Nanobody substitutions against an actinomycete DUF4240 protein

The target was a DUF4240 domain-containing protein from Actinomycetes, possibly one domain of a longer chain.

Target sequence: MMPSDFWSVIGSNVITSRADVTAALDRVEQRLRELDPPDLVAFEGQLDQNLDALDLSSLASIPVELAGGLVLEQTTDHFLYARCACLLAGRETARSVLEESERFSDFVAPALQSAESLLYLARKEYEKRTGEPMS

Starting nanobody: QVQLVESGGGLVQAGGSLRLSCTASGYTDGITTRAWYRQAPGKERELVAAILRGDRLQYADSVKGRFTISRDNTKNTVSLQMDSLKPEDTAVYYCNALRYSSSGGGYQSFWGQGTQVTVSS

Modelled complex:
Amino acid sequence: MMPSDFWSVIGSNVITSRADVTAALDRVEQRLRELDPPDLVAFEGQLDQNLDALDLSSLASIPVELAGGLVLEQTTDHFLYARCACLLAGRETARSVLEESERFSDFVAPALQSAESLLYLARKEYEKRTGEPMS
Amino acid sequence: QVQLVESGGGLVQAGGSLRLSCTASGYTDGITTRAWYRQAPGKERELVAAILRGDRLQYADSVKGRFTISRDNTKNTVSLQMDSLKPEDTAVYYCNALRYSSSGGGYQSFWGQGTQVTVSS
Repeated sequence: MMPSDFWSVIGSNVITSRADVTAALDRVEQRLRELDPPDLVAFEGQLDQNLDALDLSSLASIPVELAGGLVLEQTTDHFLYARCACLLAGRETARSVLEESERFSDFVAPALQSAESLLYLARKEYEKRTGEPMS
Repeated sequence: QVQLVESGGGLVQAGGSLRLSCTASGYTDGITTRAWYRQAPGKERELVAAILRGDRLQYADSVKGRFTISRDNTKNTVSLQMDSLKPEDTAVYYCNALRYSSSGGGYQSFWGQGTQVTVSS
């Protein structure tokens, strides 16, 4: 049977590069194609809940360090996409970040910002299947 | 597109001063950071000074107290005042601007052509 649990759709992925993010997103997209529309809506709701659970000042305050020595603060959007990258790594990683916030530093790298696409996968699949946007 | 035009480099004796300027033109919406970098022969390009979002300033330790970055919003110009110059400040200085792009890996960098600063002993 199709997995209905959020973390079964996410899986467990190595997230250290843009290529890793692309591969993880492809796997999630494949699994979402096997879900019925109500389960796509459920995935979207669980995604929102897991992103909210990571919406912590201790994680948002972790700096972005660029080559050459420039240190930036995360913007609101940067922080959202870094959380997407963290979730793509899987349940164990997300749990460990909540226990040890410094582990989130692995996900603030600019190369991982393409994880933004996680926000749209279920909505795109739902619209493709039903002809209607997900409400 | 953002175009950055630099000026103010040259030769100066140790202890002297120079002022570099960088004027930005073109599509500047979304530029959140303006910076100066430098690169000496055989070394990697390194940050010298930056003006970040919210007008927060950042300086390399090696230039703190000697260099001052500033902005003139009426001319869309960022300047680097370099005082008490030392031979180790000799480098090509590049101005830089960053645009945040949510879709393109987070940040897009724009660079000036570079201006030579040479500090003689």

The site combined a stretch of strand and loop, from target V64 to T75, with helical residues including D77, H78, Y81, P110, Q113 and E116. At the start, the binder's framework residues Y37 and L47 lay against target G68 to L70, CDR2 met target V71 and E73, and CDR3 reached the helices. Nanobody numbering is sequential along the chain. Every structure and outcome here was computed, and none was measured.

1. The first candidate carried R56D in CDR2, replacing an arginine that formed a salt bridge with target E73. Its rank was essentially unchanged. The aspartate found no steady partner, which suggested that the salt bridge had contributed little.

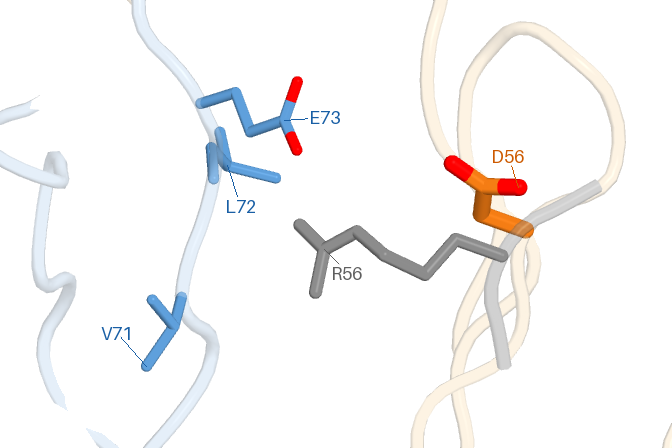
R56D near target V71, L72 and E73, with the old side chain gray, the new one orange and target residues blue. Only one of the repeated predictions is pictured each time, with dashes for its possible hydrogen bonds; only those that persist from model to model count as bonds in the text.

2. Y100F removed the hydroxyl from a CDR3 tyrosine that rested on target D77 and hydrogen-bonded to Q113. By the model, binding was about as likely as before. The phenylalanine settled on target L72, binder Y107 shifted from L72 to L66, and binder S102 left Y81. Gains and losses may have cancelled.

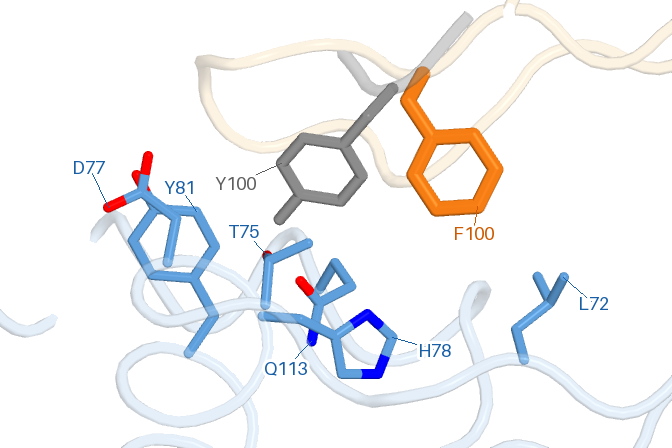
Y100F with target L72, T75, D77, H78, Y81 and Q113.

3. R53L and S103T changed peripheral residues: the arginine grazed target T75, and the serine brushed R18 and E116. The candidate ranked level with the start, which remained the running best. The leucine still only grazed T75, and the threonine had no lasting contact, so little had apparently been at stake.

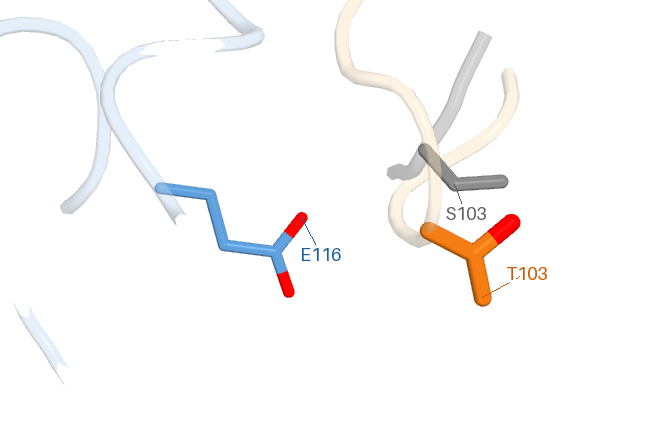
S103T beside target E116.

4. S102D introduced a negative charge where a CDR3 serine leaned on target Y81. The ranking hardly moved. The aspartate sat close to the like charge of target D77, but a backbone hydrogen bond to Y81 and a new contact between binder Y107 and target H78 may have offset the repulsion.

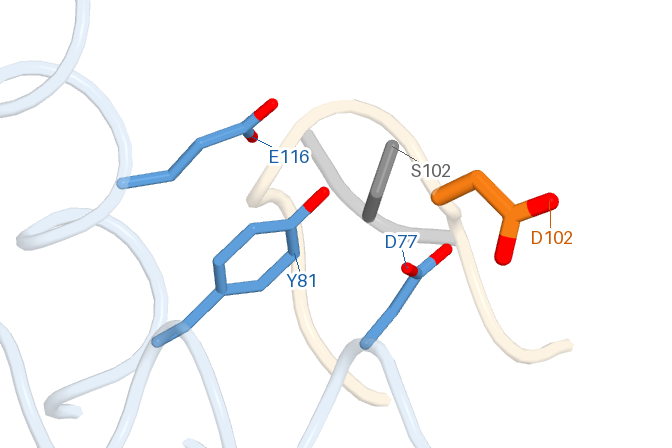
S102D with target D77, Y81 and E116.

5. T33Y enlarged a CDR1 residue that lightly touched target L70 and L72, while G106S replaced a CDR3 glycine skimming P110 and Q113. This candidate ranked worse and could not be placed confidently on the target. The tyrosine may have crowded the leucines, although neither substitution was tested alone.

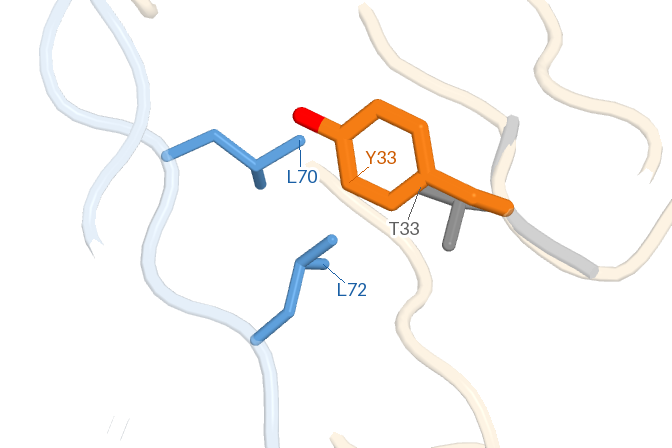
T33Y near target L70 and L72, with the variant laid onto the earlier design's pose.

6. L52I altered a CDR2 leucine in loose contact with target L70, V71 and L72, and S109M replaced a CDR3 serine with no regular partner. The model rated the pair more likely to bind, and it became the running best. Binder I52 packed against target L70 and L72, and M109 against L66. Binder R56 gained a hydrogen bond to the target backbone at V71, while Q58 gained one at G69 and rested on L70. Better coverage of the strand's hydrophobic side chains probably helped, though the credit could not be divided.

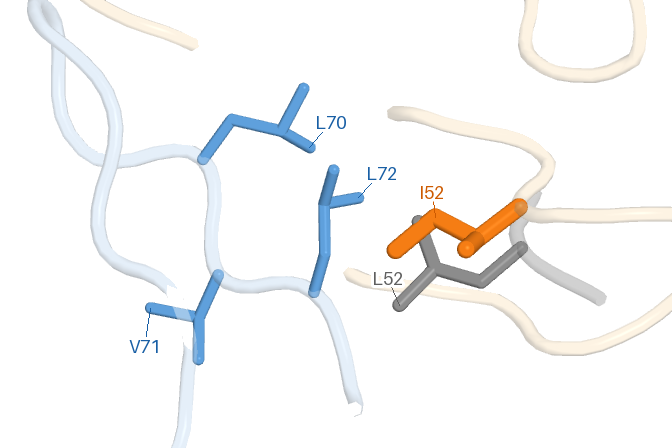
L52I with target L70, V71 and L72.

7. R53F, Q58N and S103D came together. In the running best, binder R53 lay on target T75 and bonded to the E73 backbone, Q58 bonded to the G69 and V71 backbone and touched L70, and S103 made a backbone hydrogen bond with R18. The candidate ranked far worse, with no reliable pose. The shorter asparagine may have failed to reach the strand, but the other substitutions could also have been responsible.

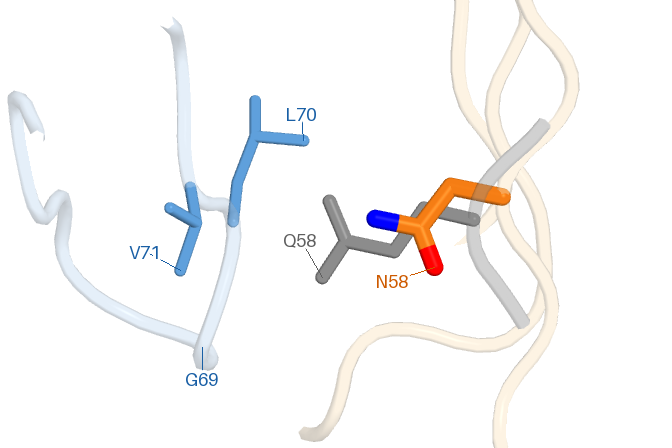
Q58N with target G69, L70 and V71.

8. R53V replaced the same arginine beside target E73 and T75. It was paired with Y107F, at a tyrosine that contacted target L66, L72, H78 and P110 and hydrogen-bonded to H78. Binding became less likely, by the model. The valine lost touch with the target, and the phenylalanine kept L72, H78 and P110 but lost L66 and the hydrogen bond. Binder Q58 and L98 also slipped off target L70 and L72, respectively. Either lost hydrogen bond could have mattered.

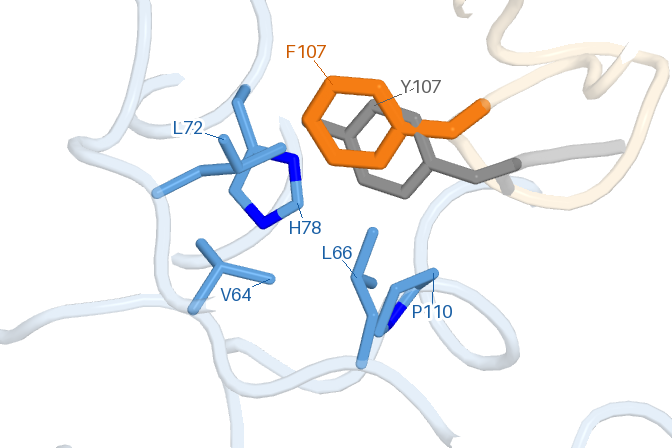
Y107F with target V64, L66, L72, H78 and P110.

9. L98N, S102Y and G106L all fell in CDR3. The leucine had covered target L66 and L72, the serine had touched Y81 and bonded to S114 and E116, and the glycine had shared a backbone hydrogen bond with P110. The result ranked far below the running best. Binder N98 only brushed target L66 and L70, M109 left L66, Y102 lay on D77 with a backbone bond to Y81, and L106 grazed R18. A polar residue among the leucines, or bulk near the helices, may have disturbed the loop.

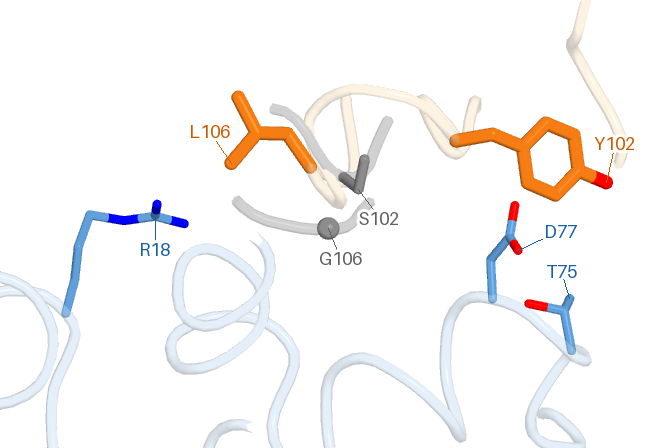
S102Y and G106L with target R18, T75 and D77, with the old binder laid onto the new pose.

10. T33Y and A50I enlarged two residues at the edge of target L70, and R53S shortened the arginine that met E73 and T75. The model judged this candidate far less likely to bind and gave it no dependable pose. Both candidates carrying T33Y had now lost their pose, consistent with crowding near L70, though the other substitutions left the cause open.

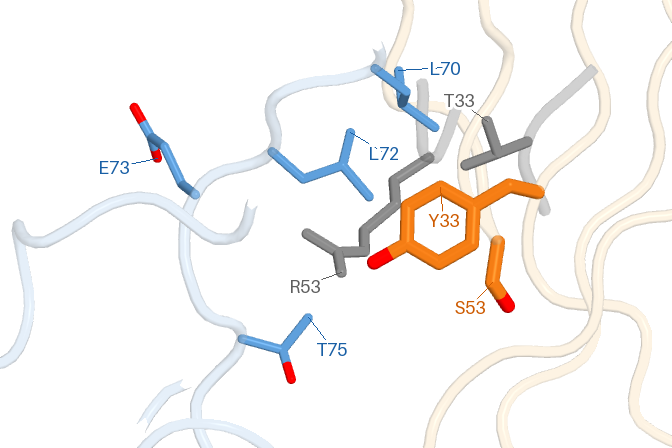
T33Y and R53S with target L70, L72, E73 and T75.

11. G106L was tried alone, replacing the glycine whose backbone bonded to target P110. It ranked better and was carried forward as the running best. The leucine itself had no steady contact, but binder S102 now packed against and hydrogen-bonded to target D77, and binder Y100 rested on T75. Binder Q58 lost target L70, and L98 lost L72. Replacing a flexible glycine may have favored a different loop shape. The result also pointed to L98N, S102Y or both as the trouble in candidate 9.

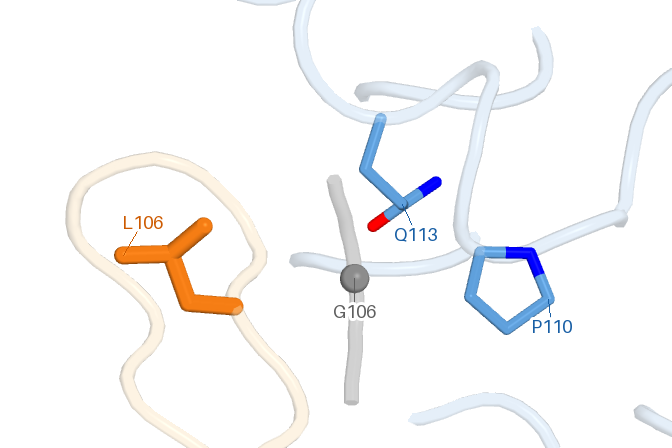
G106L with target P110 and Q113.

12. L98A trimmed the leucine resting on target L66, while S102R replaced the serine bonded to D77 and Y81. The ranking fell sharply. Binder R102 formed a salt bridge with target D77, and binder L106 and Y107 picked up P110 and L66, respectively. However, A98 held no steady contact and Y107 lost H78 altogether. The new charge pair apparently could not make up for the losses.

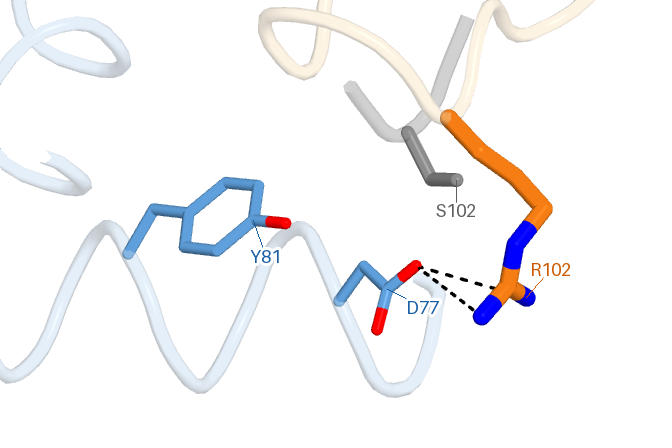
S102R with target D77 and Y81.

13. G104P placed a proline where a CDR3 glycine made a backbone hydrogen bond to target E116. The candidate ranked about the same, and the running best stood. The proline, lacking a backbone NH, only brushed E116, but binder G105 took over the bond, which probably explained the tolerance. Binder L98 moved from target L66 to L72, and Y100 left T75.

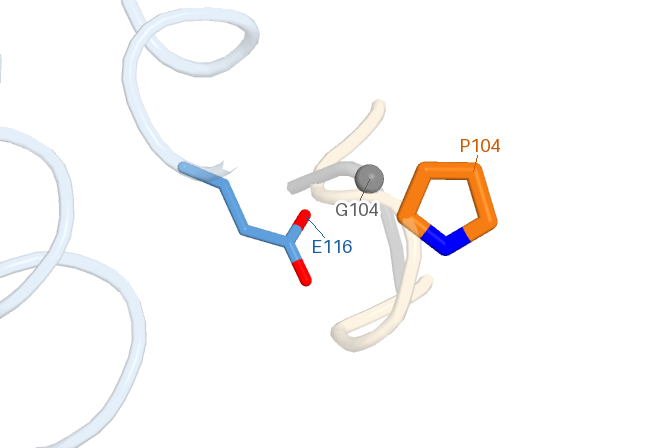
G104P beside target E116.

14. G104P returned with T33V and Y100R. The glycine had bonded to target E116, the threonine had grazed L70 and L72, and the tyrosine had rested on T75 and bonded to the H78 backbone. By the model, this combination was more likely to bind, making it the running best. Binder V33 and Q58 packed on target L70, R100 hydrogen-bonded to Q113, and S103 and G105 both bonded to E116. Binder L98 lost its packing on target L66, as did Y107 on L72. Valine plausibly suited L70 by replacing a hydroxyl with a methyl without adding bulk. Since G104P alone had been neutral, the gain probably required T33V, Y100R or both.

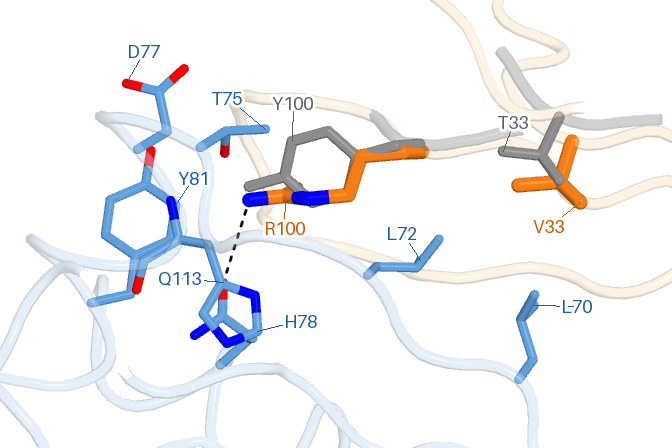
Y100R and T33V with target L70, L72, T75, D77, H78, Y81 and Q113.

15. R56E, S102G and Y107T changed the arginine bonded to the target's V71 backbone, the serine bonded to D77 and Y81, and the tyrosine engaging H78 and P110. Binding was predicted to be far less likely. Binder E56 had no stable partner, G102 kept only its backbone bond to target Y81, and T107 merely skimmed P110. Binder I52 and Q58 also loosened from the strand, although L98 regained target L72. Since an acid at 56 had been tolerated in the starting design, the two truncations were the likelier causes.

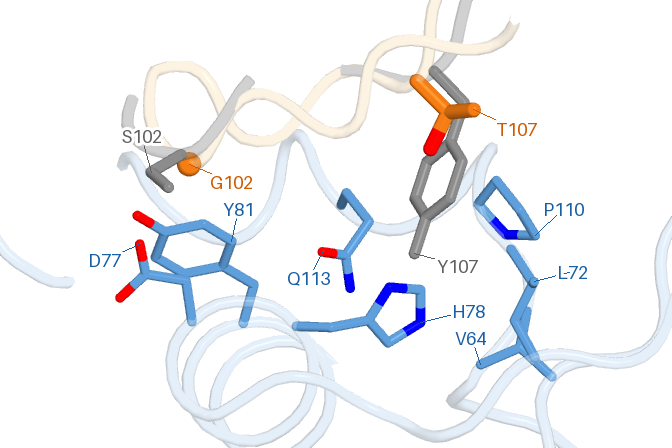
Y107T and S102G with target V64, L72, D77, H78, Y81, P110 and Q113.

16. Q58F, L98G and G105Q replaced the glutamine bonded to target G69 and V71, a leucine lightly touching L66 and L70, and the glycine bonded to E116. The candidate ranked far worse, and its pose was uncertain. Phenylalanine could not supply glutamine's side-chain hydrogen bonds, but the CDR3 substitutions may also have distorted that loop.

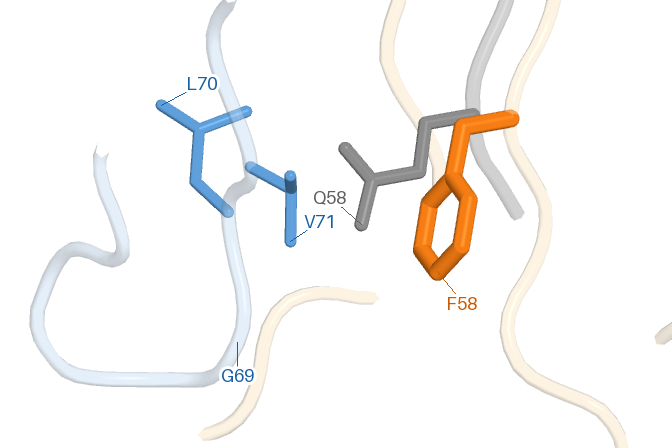
Q58F near target G69, L70 and V71, with the variant laid onto the earlier design's pose.

Candidate 14 was the overall best, carrying T33V, L52I, Y100R, G104P, G106L and S109M. It ranked far better than the start, and its predicted interface was confident.

Final nanobody: QVQLVESGGGLVQAGGSLRLSCTASGYTDGITVRAWYRQAPGKERELVAAIIRGDRLQYADSVKGRFTISRDNTKNTVSLQMDSLKPEDTAVYYCNALRRSSSPGLYQMFWGQGTQVTVSS

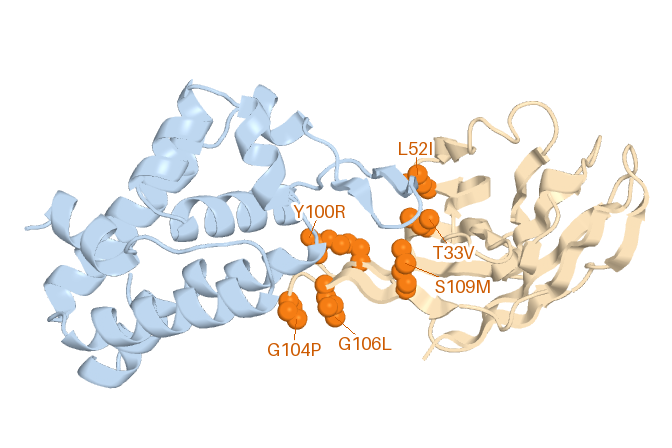
The whole final complex, with the target pale blue, the binder pale orange and side chains that differ from the start as orange spheres.

Along the target's strand, the predictions favored compact hydrophobic side chains, binder V33 and I52, over target L70 and L72. Beside them, binder Y37 and L47 covered target G68 to L70, while L47, R56 and Q58 hydrogen-bonded to the target backbone. At the helices, they favored a small polar residue at binder 102 facing target D77 and Y81, and a tyrosine at 107 to bond with H78 and pack on P110. Binder R100 supplied a hydrogen bond to target Q113, and S103 and G105 held E116. Leucine at binder 106 was the only substitution to help on its own, apparently through loop shape.

The predictions disfavored candidates with tyrosine at binder 33, a bulky residue at 102, a small or polar residue at 98, or a replacement for Q58 or Y107. Each warning came from combined substitutions and so remained tentative. Salt bridges alone were a poor guide, and the better-ranked designs paired close hydrophobic packing with hydrogen bonds on both parts of the site.